Researcher: The target is the bacterial response regulator PleD: METPKILVAGTAEPTIRLVREALEPLDYQIVTARAMSVALFLAQKNLPELIVSPLEMLDGDGFSFLYELKLDEELQDIPFVFCLSSQPETQTELQAMKEGATKVVVNSMAPLEFRSLVNPLILDRLTSKGKRQEHTPE

The starting binder is a nanobody: QVQLVESGGGLVRPGGSLRLSCAASGSISDFRVMGWYRQAPGKQRELVARIHNGGYKKYADSVKGRFTISRDNAKNAVYLQMNSLKPEDTAVYYCNAEGRYDPSDEYWGQGTQVTVSS

Computed backbone of the complex, before any changes:
């Protein structure tokens, strides 16, 4: 059975630490990519169950990343979370939701709070694809 | 109001090169993404390349390694360098741009003909 993967774009250590602390205890594999081009490649190769992104990335940015994901039929339905170093302006948050981001959060939130927010999204995908066959509850 | 004007099309032999230009009225930095599309007779319009405000570039598989998209903010221009041209690249090439804040702010040029023939 293939381990579910979570893609974390960018290099922000607090975001990577948040995601690992929240999700690695659930036996998800965290895959990281510093640059947008690598993040897109890894999304296509791994078909992650969740994508976590900053606003700024090497060779691109989070909105361009979201744009390209939504144009790909295999990737367009993967939950996409902006995880930012500080609270965004209201205009930025509204734009993110309009363009199809699932949530916008800050990387200072508690790991268990992050887990509660995103794990239902991951489980819903696993169930709809049959990847949740005989999965043991946690 | 934004207007997009293409130039640089023409007739070229197989294996040759052309450089298309797209001049925008207004700043290119006001667009989140610009691109080139092409349409051959009897076919649907297809993406050739696009370039995002942050520099990310996407190419159609049929042109990867032969075509390069770039932008020059000082000249308010976007370019498509086309190398190793093939007869199947023959088409009308259109410049396209999308507004920074509203995806419905989409603009198209009139198109420029590229013909690759022996």
């Amino acid at each position: 059975m293939e381990t579910p993967k979570i893609l974390v774009a960018g290099t922000a250590e607090p975001t990577i630490r948040l995601v690992r602390e929240a999700l690695e205890p659930l036996d998800y594999q965290i895959v990281t990519a510093r640059a947008m081009s690598v993040a897109l490649f890894l999304a296509q190769k791994n078909l992650p169950e969740l994508i976590v992104s900053p606003l700024e990335m090497l060779d691109g940015d989070g909105f361009s990343f979201l744009y390209e994901l939504k144009l790909d039929e295999e990737l367009q339905d993967i939950p996409f979370v902006f995880c930012l170093s500080s609270q965004p302006e209201t205009q930025t948050e509204l734009q993110a939701m309009k363009e199809g981001a699932t949530k916008v959060v800050v990387n200072s939130m508690a790991p268990l709070e992050f887990r509660s927010l995103v794990n239902p999204l991951i489980l819903d995908r696993l169930t709809s694809k049959g990847k949740r066959q005989e999965h043991t509850p946690e | 109001q934004v207007q997009l004007v293409e130039s640089g099309g023409g007739l070229v032999r197989p294996g040759g090169s052309l450089r298309l230009s797209c001049a925008a009225s207004g700043s290119i930095s006001d667009f989140r993404v610009m691109g080139w599309y092409r349409q051959a007779p009897g076919k649907q319009r297809e993406l050739v390349a696009r370039i995002h405000n942050g520099g990310y570039k996407k190419y159609a598989d049929s042109v990867k390694g032969r075509f390069t998209i770039s932008r020059d903010n000082a000249k308010n221009a976007v370019y498509l360098q086309m190398n190793s041209l093939k007869p199947e690249d023959t088409a009308v090439y259109y410049c396209n741009a999308e507004g920074r804040y509203d995806p419905s702010d989409e603009y198209w040029g009139q198109g420029t003909q590229v013909t690759v023939s022996s």

Where do they meet?

Modeller: On a mostly helical PleD surface that includes Met36, Ser64, Tyr67, Glu68 and Glu99, beside a loop carrying Asp59 and Gly60. Numbering is sequential along each chain, not an antibody scheme. Every structure and effect on binding here is computed, not measured. Each step makes swaps in the template, meaning the best design so far.

Researcher: What happens to affinity with H52N/Y56S/Y101F? In CDR2, His52 hydrogen-bonds to PleD's Ser64 and Glu68, and Tyr56 lies against its Met36, Ser37 and Leu40. CDR3's Tyr101 grazes the target.

Modeller: Predicted affinity falls sharply, and no reliable pose emerges. Removing both CDR2 rings probably costs packing, though the swaps cannot be judged separately.

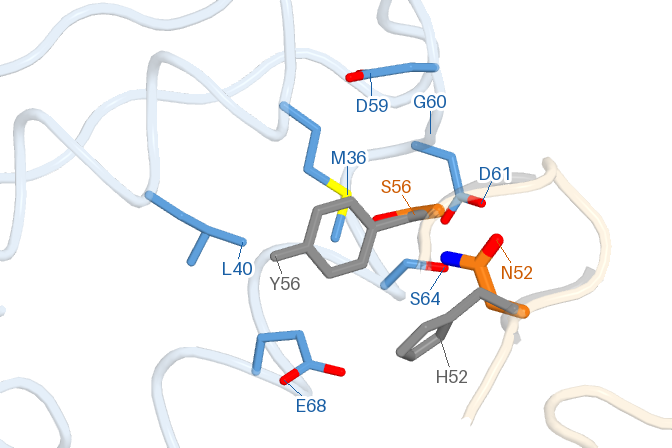
H52N/Y56S on the earlier pose near PleD's Met36, Ser64 and Glu68, with old side chains gray, new ones orange and target residues blue. Here and below, any dashes link polar atoms that lie close in one sampled model; a bond that most other predictions lack is treated as absent in the text.

Researcher: Does H52Y alone make the binder less sticky? Besides its hydrogen bonds, that histidine rests against PleD's Tyr67.

Modeller: Yes, far less sticky in the prediction, with no dependable placement. The larger ring may not fit in these surroundings.

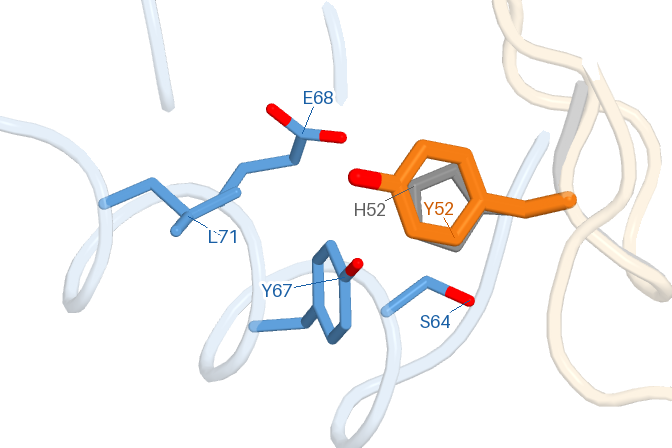
H52Y on the earlier pose, beside PleD's Ser64, Tyr67 and Glu68.

Researcher: V33F/H52Y/R100K: good idea or bad? CDR1's Val33 touches PleD's Tyr67, as His52 does, while CDR3's Arg100 has no steady partner.

Modeller: Good idea: predicted affinity rises, and this becomes the template. Phe33 lies on PleD's Tyr67, while Tyr52 reaches its Met36 and hydrogen-bonds to its Glu68. Lys100 makes a backbone hydrogen bond to target Gln95. Binder Lys58 gains a salt bridge to Glu68, and binder Arg50 leaves Tyr67. Since H52Y alone fared badly, the tyrosine seems to need one or both companion swaps.

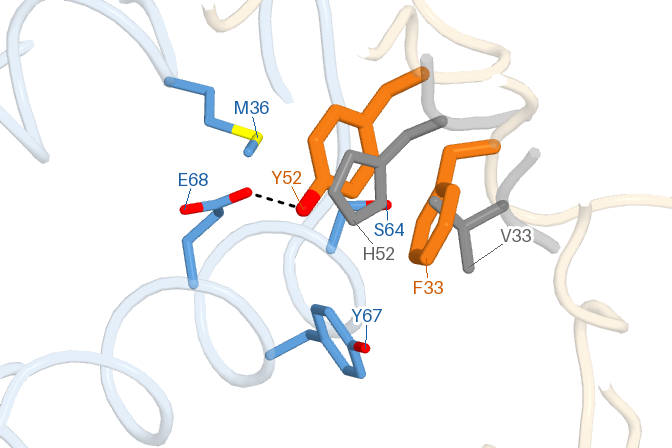
V33F/H52Y with PleD's Met36, Ser64, Tyr67 and Glu68.

Researcher: Would R50V hurt? That CDR2 arginine forms a salt bridge with PleD's Glu68.

Modeller: Yes, it is predicted to hurt badly, leaving no convincing pose. Valine is short and uncharged, so the lost pairing is the likely cause.

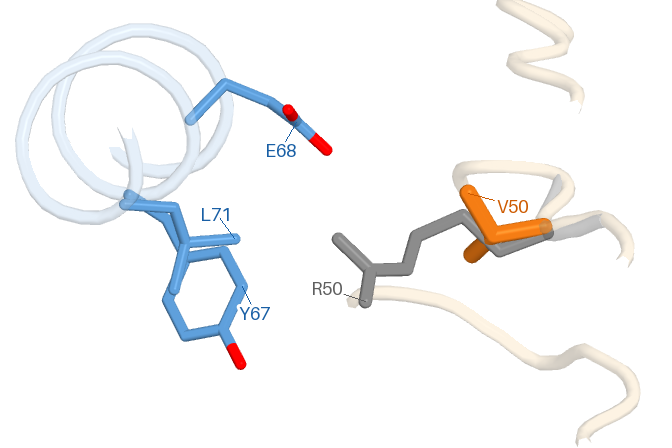
R50V on the earlier pose, near PleD's Tyr67, Glu68 and Leu71.

Researcher: What does G55I/Y101M/D102G do to affinity? CDR2's Gly55 brushes PleD's Asp59. In CDR3, Tyr101 has a backbone hydrogen bond to target Gln95, and Asp102 a salt bridge to target Lys98.

Modeller: Computed affinity drops steeply, and the binder finds no clear position. Crowding at binder position 55, the lost charge or a looser CDR3 could each contribute.

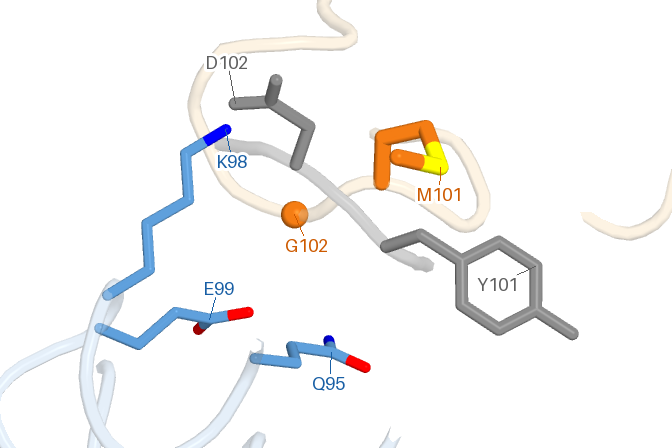
Y101M/D102G on the earlier pose, with PleD's Gln95, Lys98 and Glu99.

Researcher: Is the binder less sticky with R32K? CDR1's Arg32 pairs with PleD's Glu99.

Modeller: Yes, much less, as modelled. The pose changes, and Lys32 hydrogen-bonds to the backbone of target Leu58 instead. Positive charge alone seems insufficient; arginine's reach and broad, forked tip probably matter.

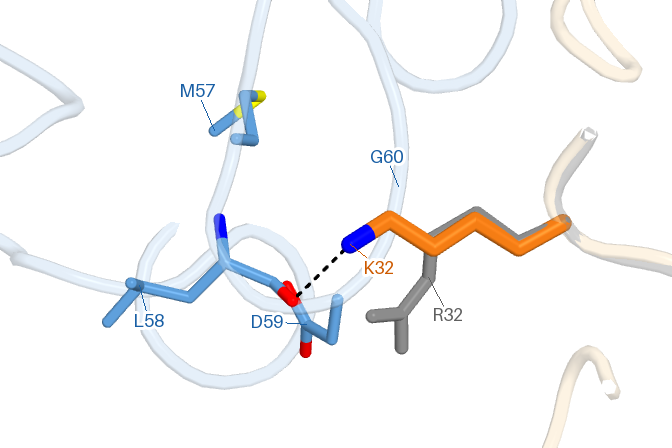
R32K with the old binder laid onto the new pose, near PleD's Leu58 and Asp59.

Researcher: Is F33P/E98V/D102N a good idea or a bad one? Binder Phe33 and Glu98, in CDR3, both touch PleD's Tyr67, the glutamate with a hydrogen bond. Asp102 pairs with target Lys98.

Modeller: Neither: predicted binding holds about steady, so the template stays. Pro33 and Val98 both contact Tyr67, and binder Arg32 picks up target Phe63. However, Asn102 only skims Lys98, and binder Lys58 loses its salt bridge. Gains and losses may cancel.

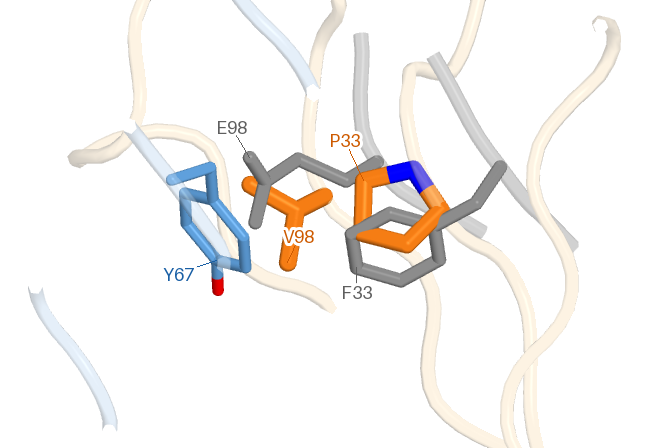
F33P/E98V around PleD's Tyr67.

Researcher: Would G54T weaken binding? This CDR2 glycine lightly touches PleD's Asp59 and Gly60.

Modeller: Yes, a large loss is predicted, with no trustworthy pose. Threonine's branched side chain may crowd the target loop, or CDR2 may need a backbone shape that glycine adopts more easily.

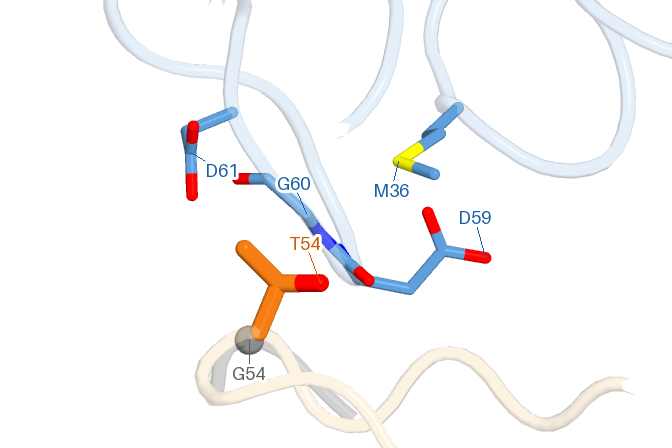
G54T on the earlier pose, beside PleD's Asp59 and Gly60.

Researcher: How does affinity respond to E98V alone, replacing the binder glutamate that hydrogen-bonds to PleD's Tyr67?

Modeller: Predicted affinity rises, and the swap joins the template. Val98 has no steady target contact, so the contacts do not explain the gain. Perhaps partly burying the glutamate's charge costs more than its hydrogen bond repays.

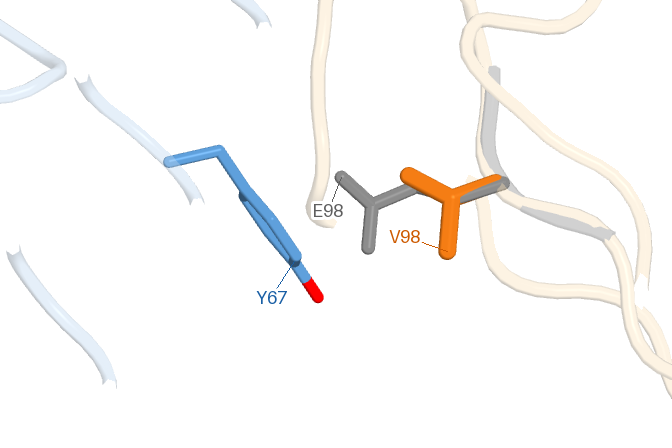
E98V beside PleD's Tyr67.

Researcher: Does P103D reduce stickiness? CDR3's Pro103 sits against PleD's Tyr67 and Glu99.

Modeller: Yes, the modelled binder is far less sticky. Asp103 keeps both contacts and adds a backbone hydrogen bond to Glu99, but brings a negative charge close to that acid. Repulsion, perhaps with the loss of proline's rigidity, likely outweighs the new bond.

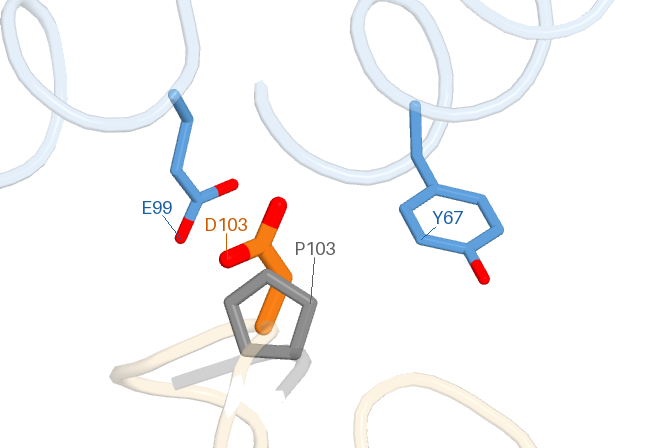
P103D with PleD's Tyr67 and Glu99.

Researcher: Y52W/Y56D/K100T: good or bad for binding? Binder Tyr52 contacts PleD's Met36, Ser64 and Glu68, Tyr56 covers its Met36, Ser37, Leu40 and Asp59, and Lys100 now only grazes its Gln95.

Modeller: Bad: predicted binding drops heavily, and the pose is unresolved. Tryptophan may be too bulky, while aspartate would replace a packing ring with a charge near acidic Asp59.

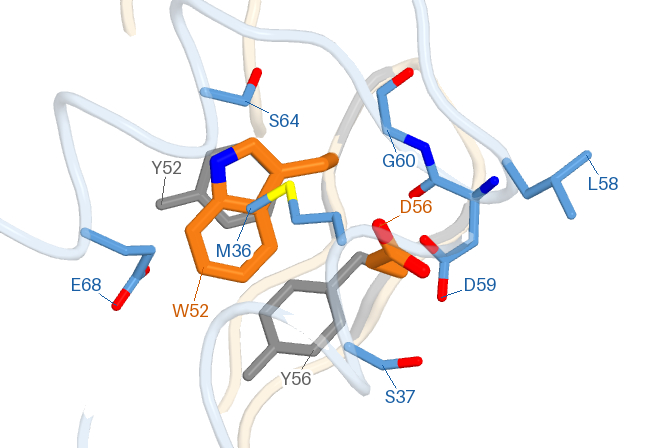
Y52W/Y56D on the earlier pose, near PleD's Met36, Asp59 and Glu68.

Researcher: Would Y52S/G54D/Y56R hurt? Both binder tyrosines lean on PleD's Met36, and Gly54 lies by its Asp59.

Modeller: Yes, severely, according to the prediction, which settles on no pose. Arginine might seem a match for Asp59, but losing two rings and adding an acid nearby probably overwhelms any attraction.

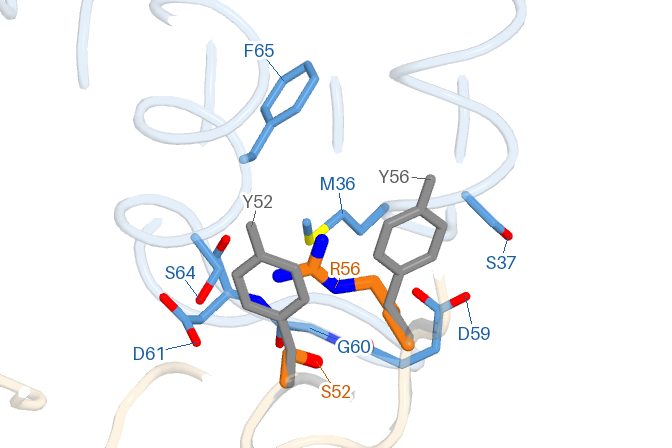
Y52S/Y56R on the earlier pose, with PleD's Met36, Asp59 and Ser64.

Researcher: What happens to affinity with G54K/G55H/Y56E? Both binder glycines skim PleD's Asp59, and Tyr56 bonds to it backbone to backbone.

Modeller: Expected affinity falls a long way, with no credible placement. Two added side chains may distort this stretch of CDR2, and glutamate seems ill suited to the target's nonpolar Met36 and Leu40.

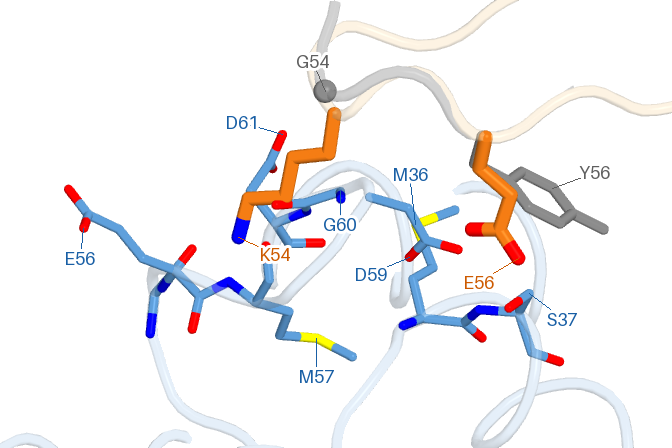
G54K/Y56E on the earlier pose, near PleD's Met36, Asp59 and Gly60.

Researcher: Is R50G/G54K/Y56G less sticky? Binder Arg50 pairs with PleD's Glu68, Gly54 borders its loop, and Tyr56 covers its Met36 and Leu40.

Modeller: Yes, it is predicted to be far less sticky, and its position is uncertain. The new glycines remove both a salt bridge partner and a packing surface, which plausibly explains much of the loss.

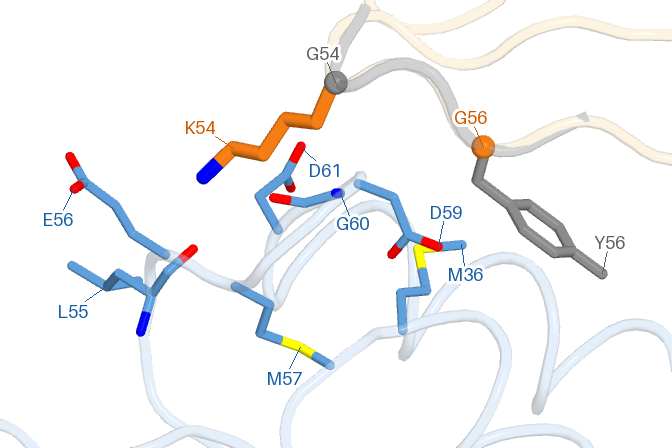
G54K/Y56G on the earlier pose, beside PleD's Met36, Asp59 and Gly60.

Researcher: Is Y52H, restoring the starting residue, a good idea or a bad one? The binder's tyrosine touches PleD's Met36 and Ser64 and hydrogen-bonds to its Glu68.

Modeller: Bad idea: computed binding drops sharply. His52 touches the same residues and even adds a hydrogen bond to Ser64, so the contacts offer no explanation. Tyrosine may fill the space better in this template. The starting design prefers histidine, so the choice apparently depends on the other swaps.

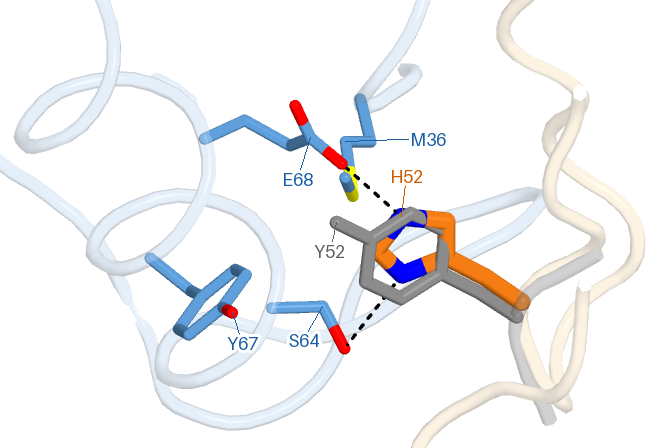
Y52H with PleD's Met36, Ser64, Tyr67 and Glu68.

Researcher: Would F33Y/Y52E/G55I hurt? Binder Phe33 rests on PleD's Tyr67, Tyr52 bonds to its Glu68, and Gly55 brushes its Asp59.

Modeller: Yes, it is predicted to hurt greatly, leaving no reliable pose. Glu52 could repel Glu68, and isoleucine could crowd the loop, though neither swap is isolated.

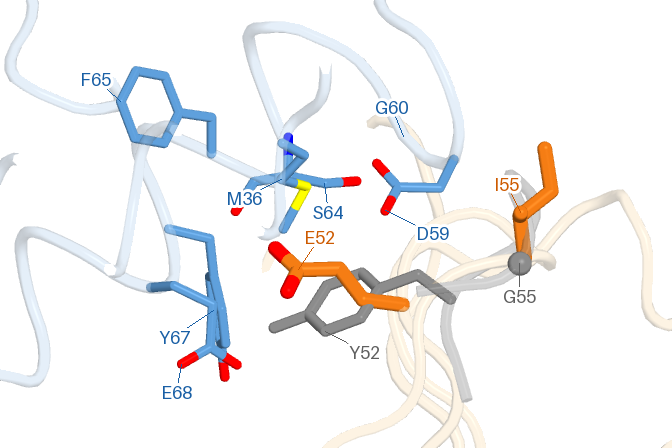
Y52E/G55I on the earlier pose, near PleD's Asp59, Ser64 and Glu68.

Researcher: Which design comes out best?

Modeller: V33F/H52Y/E98V/R100K, with a confidently modelled interface and far better predicted binding than the start: QVQLVESGGGLVRPGGSLRLSCAASGSISDFRFMGWYRQAPGKQRELVARIYNGGYKKYADSVKGRFTISRDNAKNAVYLQMNSLKPEDTAVYYCNAVGKYDPSDEYWGQGTQVTVSS

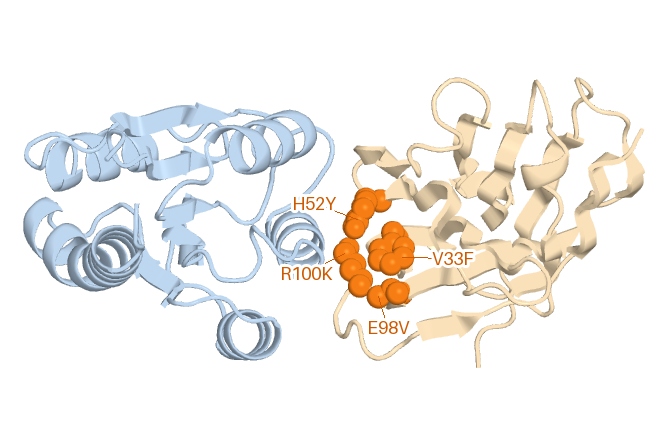
The final complex, with PleD pale blue, the binder pale orange and side chains that differ from the start as orange spheres.

Researcher: So what does PleD want from a binder?

Modeller: The predictions favor rings over its exposed packing surfaces: binder Phe33 and Pro103 on target Tyr67, Tyr52 among target Met36, Ser64 and Glu68, and Tyr56 on target Met36 and Leu40. Tyr52 helps only alongside other swaps, and the case for Phe33 and Tyr56 rests on combined changes.

They also favor complementary charges: binder Arg32 with target Glu99, Arg50 and Lys58 with target Glu68, and Asp102 with target Lys98. At binder position 98, they prefer valine to glutamate.

They argue against lysine at binder position 32, removing Arg50, an acid at 103 beside target Glu99, and added bulk at Gly54 or, less certainly, Gly55.